Substitutions in a nanobody against a Chloroflexota acylphosphatase

The target was an acylphosphatase from Chloroflexota.

Target sequence: MNNNSLLPENKQIHLFIDGRVQEVGFRYFVYDFAQQNGLSGWVRNRSNGQVEVLAEGSTEALTNLLNLVKQGPSSSVVTEIKFEWSDAERRYSQFSMLVTE

Starting nanobody, numbered sequentially along the chain: EVQLVESGGGLVQTGGSLRLSCTASGSISSFGFMGWYRQVPGTQYELVAGILDETITYYEDSVKGRFTISRDNAKNTLYLQMNSLKPEDTGMYYCAGGNPRTFRHSWGQGTQVTVSS

A model of the two together, with the target as the first chain:
Amino acid sequence: MNNNSLLPENKQIHLFIDGRVQEVGFRYFVYDFAQQNGLSGWVRNRSNGQVEVLAEGSTEALTNLLNLVKQGPSSSVVTEIKFEWSDAERRYSQFSMLVTE
Amino acid sequence: EVQLVESGGGLVQTGGSLRLSCTASGSISSFGFMGWYRQVPGTQYELVAGILDETITYYEDSVKGRFTISRDNAKNTLYLQMNSLKPEDTGMYYCAGGNPRTFRHSWGQGTQVTVSS
């Protein structure tokens, strides 16, 4: 049964993305999607070569984000993703690109 | 349009096991992330377990170590093995998947799992 009215609206996904994912436009790729789909949270490069995303919003939008990052932008090669779902922290009013950590 | 149909639910005693199946009418490989959701009527759906491709899995904390999700693209089927069942696992279980190119989502009709004490 397709019942989008009952899908959780306040969820969080936390992603760690491995591969050739830095310096290929990955953070902008995620940022643009988040802006278009009303997600809050952030994206950043990690010093270990990963891209890290924390995003909050509806289950549907977060699932679409997960599918999007598996593809990555055309210059990227995604080799592994780790992700965790949780309840939203509700600390974020916008979606931001953060400095490398 | 790919349709999903769940089966394998039923009544089981605490400590028992069930295996849920979700069969696709077309190619299951057309989905990226797939998941099993459960609901007590009138409440929100809860993601119980998810799988990206055939290997990258997620489990909700309350089911870790008891439930195993798997995906067999050759059989067009998603599975949920549920062991050590508890009364709080009672609910309607749905499988769902999203198309990674179009972002269209498909949901099944659900299969009831009831765990008696």

Every structure and outcome here was computed, with no affinity measurement behind it.

The first mutant combined I56V in CDR2 with P100E in CDR3, and was likely to bind far more poorly than the starting design. I56 had rested against the target's F83, while P100 had lain against target N67 and made a backbone hydrogen bond to Q71. The mutant could not be placed reliably, so neither the shorter valine nor the charged, more flexible glutamate could be singled out. The starting design remained the incumbent, the design to beat.

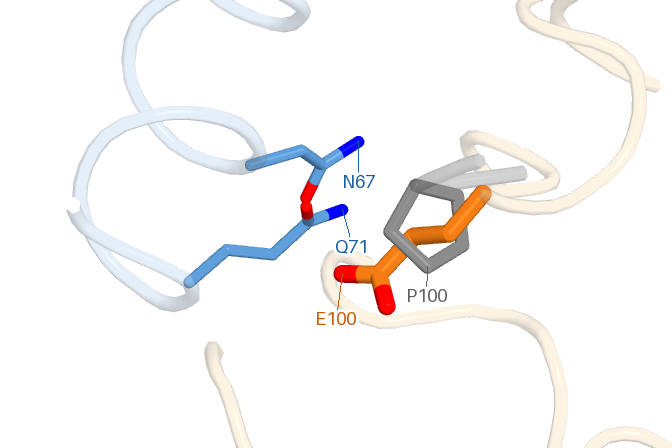
P100E near target N67 and Q71, overlaid on the earlier design's pose, with the old side chain gray, the new one orange and target residues blue. Here and below, any dashes link polar atoms that lie close in one sampled model; the text goes by what most predictions agree on, which may be fewer bonds.

Next came Y58L in CDR2, and the predicted call was sharply reduced binding. The tyrosine had covered F83, E84 and W85 on a target strand and hydrogen-bonded to the W85 backbone. Leucine offers neither a flat ring nor a hydroxyl, which may explain why no dependable binding position emerged.

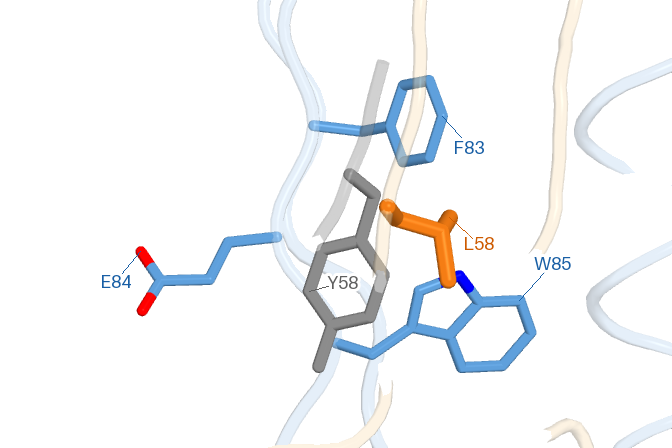
Y58L beside target F83, E84 and W85.

When F103W was introduced into CDR3 of the incumbent, predicted binding was greatly weakened. The phenylalanine had sat against the target's N64 and L68. Tryptophan's larger double ring may have been too bulky there, although the modelled complex was too uncertain to show it.

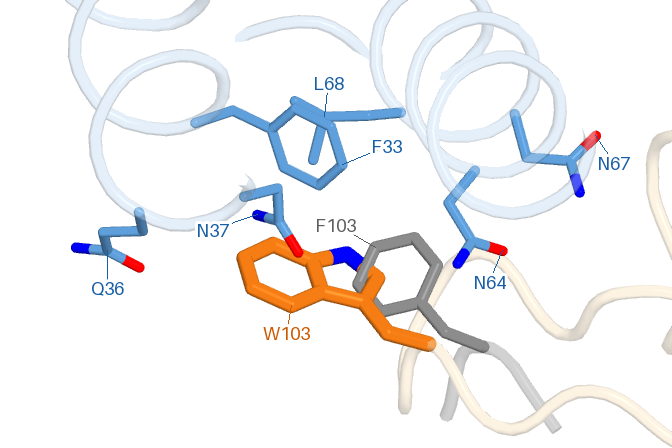
F103W among target F33, Q36, N37, N64, N67 and L68.

With F103G, binding was also likely to be much poorer, and the nanobody found no settled position. Glycine removed the side chain that had met target N64 and L68, and probably loosened the loop. Taken with the tryptophan result, this suggested that the site tolerated only a limited range of sizes.

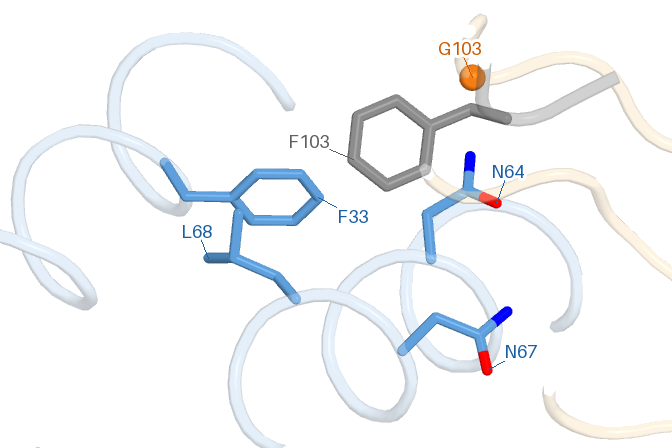
F103G with target F33, N64, N67 and L68.

For G32I in CDR1 together with P100A, the prediction was a steep fall in binding. G32 had only grazed the target's N67, which P100 also contacted. Adding bulk to one loop or removing proline's rigidity from the other could have been responsible, but no trustworthy complex was available to separate them.

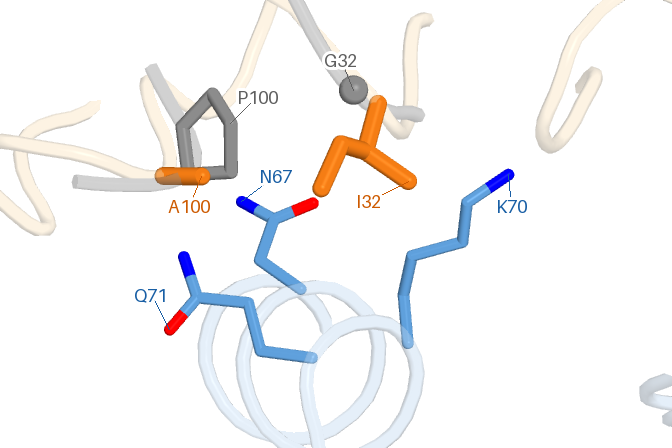
P100A and G32I near target N67, K70 and Q71.

When F33Y in CDR1 and F103M were introduced together, predicted binding was greatly improved, and this mutant became the incumbent. Y33 kept the phenylalanine's contacts with target T63, L66, F83 and W85 and its backbone hydrogen bond to N67, and added a hydrogen bond to W85. M103 still met target N64 but no longer L68. Elsewhere, the binder's G98 gained a backbone hydrogen bond to N67, and its H105 bonded to the backbone of target E60. The new hydroxyl and the flexible methionine may have let both loops settle against the target helix, but this mutant alone could not apportion the credit.

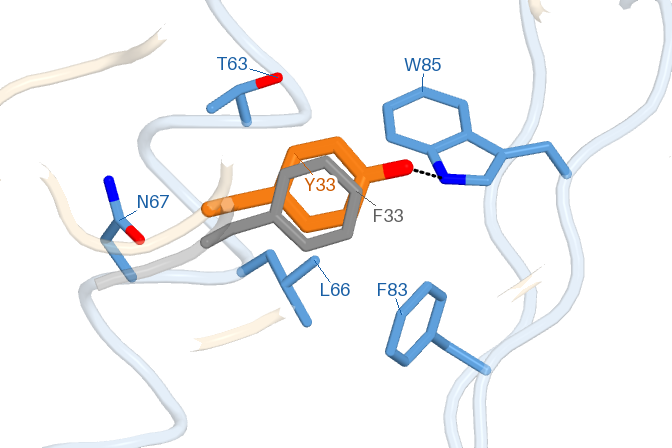
F33Y with target T63, L66, N67, F83 and W85.

G32R on its own was likely to make binding far poorer than the new incumbent's, and gave no credible complex. The glycine's faint contact with target N67 hardly explained so large a loss. Perhaps there was no room for arginine, or CDR1 needed a backbone shape that glycine adopts most easily.

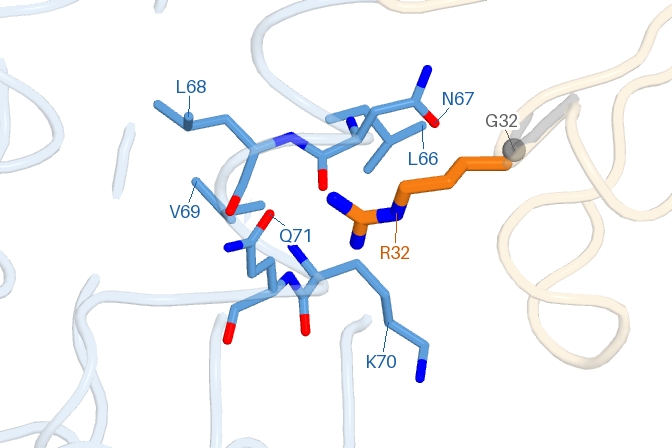
G32R overlaid on the earlier design's pose, beside target residues L66 through Q71.

The call for D53N in CDR2 was a large predicted loss of binding. D53 had formed a salt bridge with the target's K70, and the mutant could not be positioned with any certainty. Asparagine has nearly the same shape as aspartate but no charge, so the charge was probably what mattered.

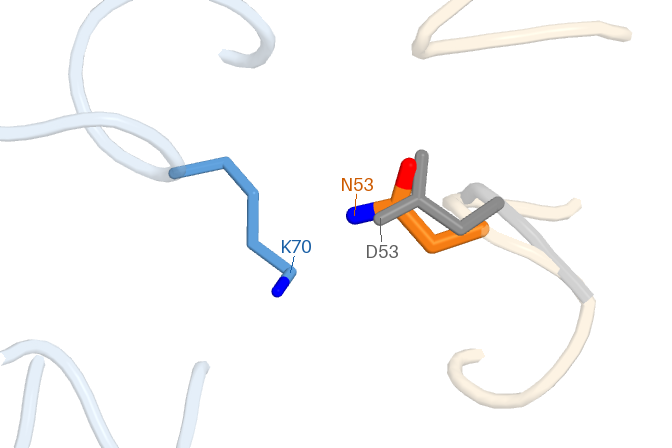
D53N overlaid on the earlier design's pose, next to target K70.

When Y33Q and the CDR3 substitution G98T entered the incumbent, modelled binding was severely weakened and the binding position became uncertain. Glutamine gave up the ring that had spanned the target's helix (T63, L66) and strand (F83, W85). Threonine added a branched side chain where the G98 backbone had bonded to target N67. Either could have done the damage.

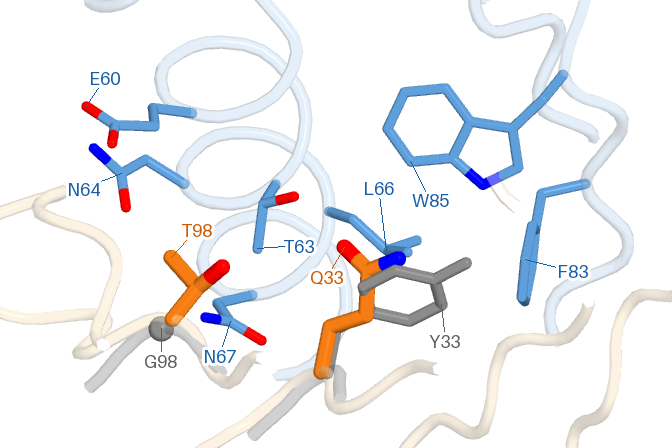
Y33Q and G98T overlaid on the earlier design's pose, with target E60, T63, N64, L66, N67, F83 and W85.

With Y33F, binding was likely to be far poorer, and no reliable complex formed in the prediction. Removing the hydroxyl presumably cost the hydrogen bond to target W85. This mutant differed from the start only by F103M, so methionine alone had not produced the earlier gain. In this background the tyrosine was needed, and it stayed.

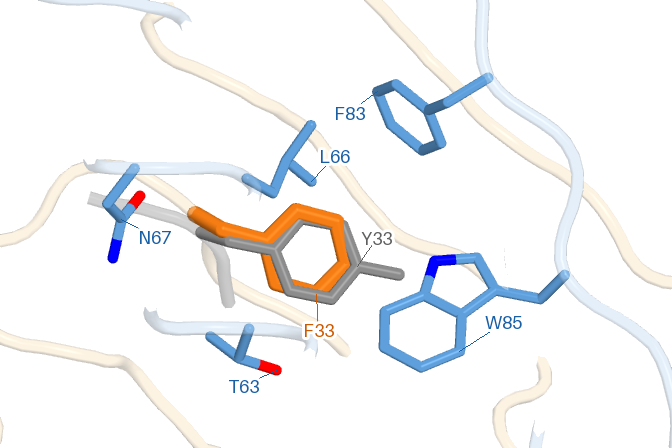
Y33F with target T63, L66, N67, F83 and W85.

Y33R with P100T drew a prediction of much reduced binding, again without a convincing placement. Arginine brought a charge to the largely nonpolar patch around target L66, F83 and W85, and threonine replaced the proline ring that had leaned on N67. Both were plausible liabilities, and neither was isolated.

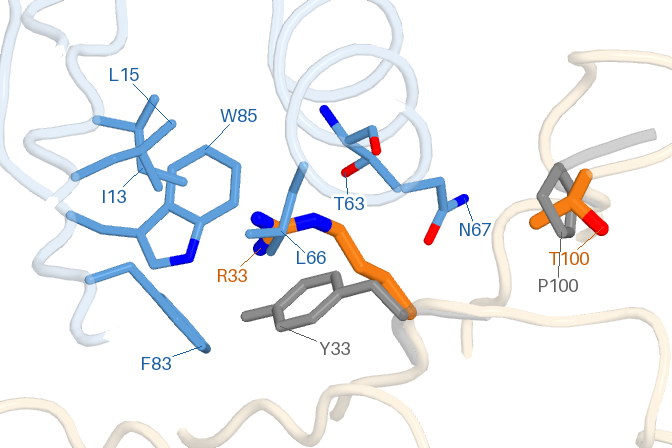
Y33R and P100T overlaid on the earlier design's pose, with target I13, L15, T63, L66, N67, F83 and W85.

When G98A and H105N were introduced into CDR3, predicted binding improved, and both were carried forward. A98 kept the backbone hydrogen bond to target N67 and added a contact with T63. H105 had touched target E60, T63 and N64, bonding to N64 and the E60 backbone, whereas N105 touched E60 and bonded to T63. The binder's M103 also gained a backbone hydrogen bond to N64. An added methyl group and a smaller polar residue may have fitted the loop more closely to the helix, though their separate contributions were unknown.

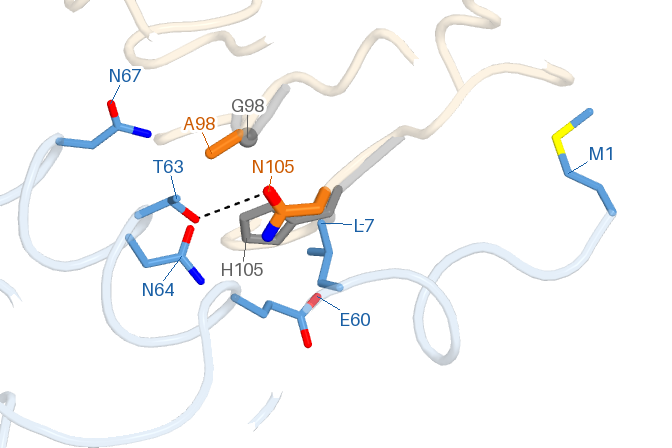
H105N and G98A with target M1, L7, E60, T63, N64 and N67.

With A98P, binding was likely to be much poorer than the incumbent's. Proline touched target T63 and N64, but the backbone hydrogen bond to N67 vanished, as did P100's contact with that residue. New contacts from the binder's Y45 and W107 to target N3, and from the N105 backbone to E60, did not compensate. Proline lacks an amide hydrogen and constrains the backbone, either of which could have disrupted the hold on N67.

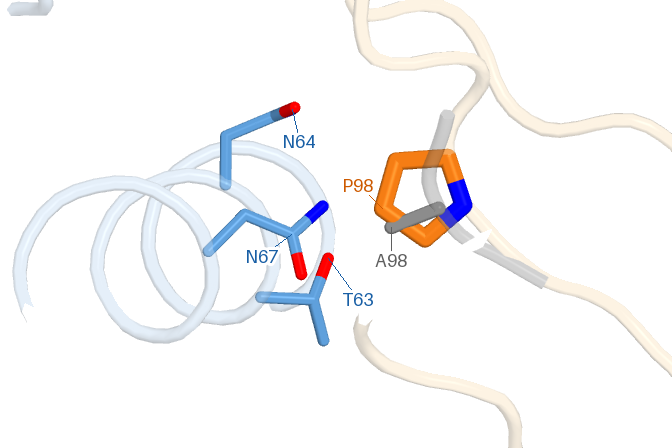
A98P beside target T63, N64 and N67.

Y33F was then tried in the incumbent carrying A98 and N105. The predicted call was enhanced binding, and the substitution was kept. F33 retained target T63, L66 and F83 and the backbone bond to N67, but lost W85 altogether. The binder's I56 shifted from target F83 to K70, and L52 also left F83. Its Y45 traded contact with target L6 for a backbone hydrogen bond to K11, and the N105 backbone bonded to E60. The contacts did not clearly explain the gain. Since the same substitution had been very costly before, the remodelled CDR3 had perhaps made the hydroxyl unnecessary and favored a slightly different seating.

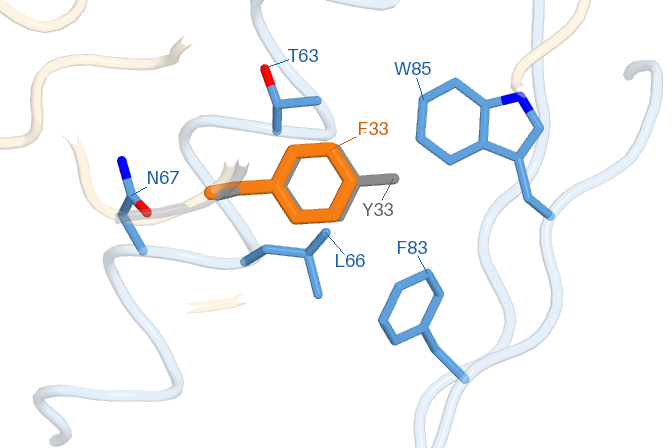
Y33F with target T63, L66, N67, F83 and W85.

When G32D and P100S were introduced, predicted binding was drastically weakened, leaving no well-defined complex. Both original residues had touched target N67, the glycine only lightly. The loss could have come from putting a charged side chain at position 32, from freeing the backbone at position 100, or from both.

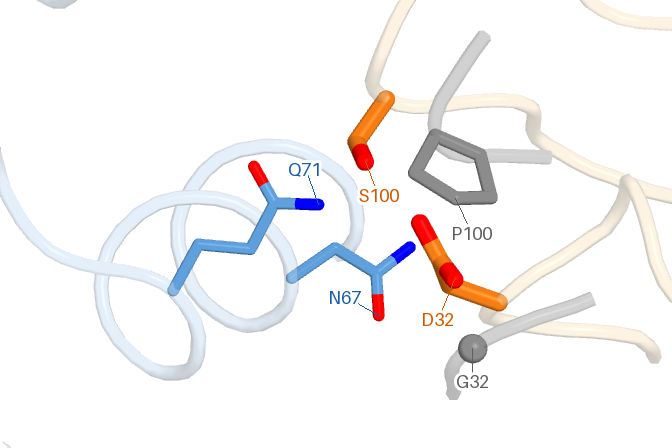
P100S and G32D near target N67 and Q71.

With G32T alone, binding was likely to be far poorer, and the placement was again unreliable. Even a small, neutral side chain was not tolerated beside target N67. As with isoleucine, arginine and aspartate, the simplest inference was that this position needed glycine's small size or backbone freedom.

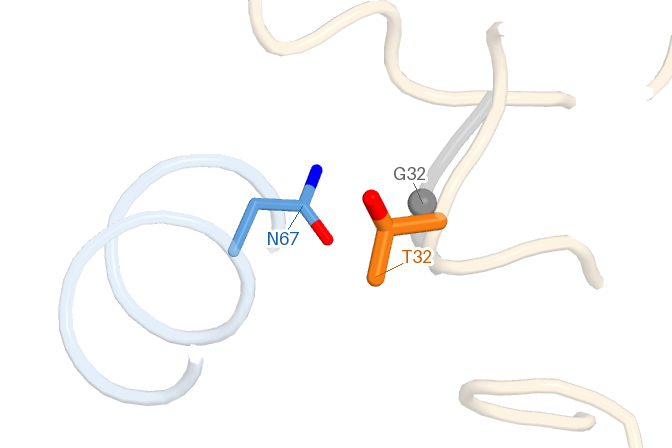
G32T next to target N67.

The best design overall was the mutant that restored F33 alongside G98A, F103M and H105N, which were its only differences from the start. It was predicted to bind far better than the starting nanobody, with a confidently modelled interface.

Final sequence: EVQLVESGGGLVQTGGSLRLSCTASGSISSFGFMGWYRQVPGTQYELVAGILDETITYYEDSVKGRFTISRDNAKNTLYLQMNSLKPEDTGMYYCAGANPRTMRNSWGQGTQVTVSS

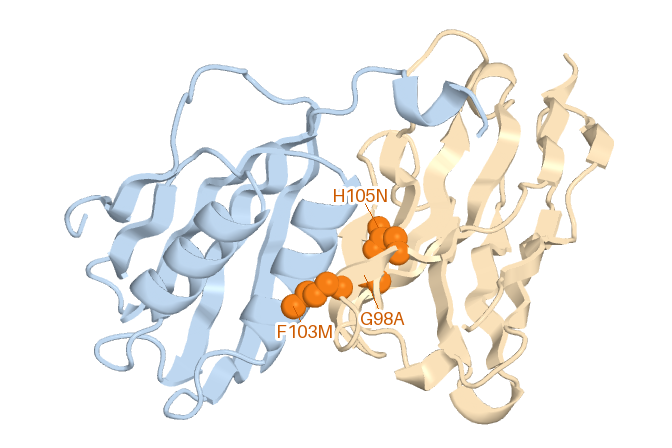
The whole final complex, with the target pale blue, the binder pale orange and the side chains that differ from the start as orange spheres.

The predictions favored a binder that held both the target's helix, from E60 to K70, and the strand carrying F83 to W85. An aromatic ring at binder position 33 bridged them, with phenylalanine preferred once A98 and N105 were present and tyrosine before. Y58 supplied a ring and a hydrogen bond for the strand, and D53 a negative charge for target K70. Along the helix, the favored CDR3 had a small alanine at 98 whose backbone could bond to N67, a flexible methionine at 103 against N64, and a compact, polar asparagine at 105 for E60 and T63, although these arrived in paired substitutions.

The predictions argued against replacing G32, neutralizing D53, or placing leucine at 58, proline at 98, or tryptophan or glycine at 103. Glutamine or arginine at 33, valine at 56, threonine at 98 and every replacement of P100 appeared only in unfavorable pairs, so they warranted caution without being individually ruled out.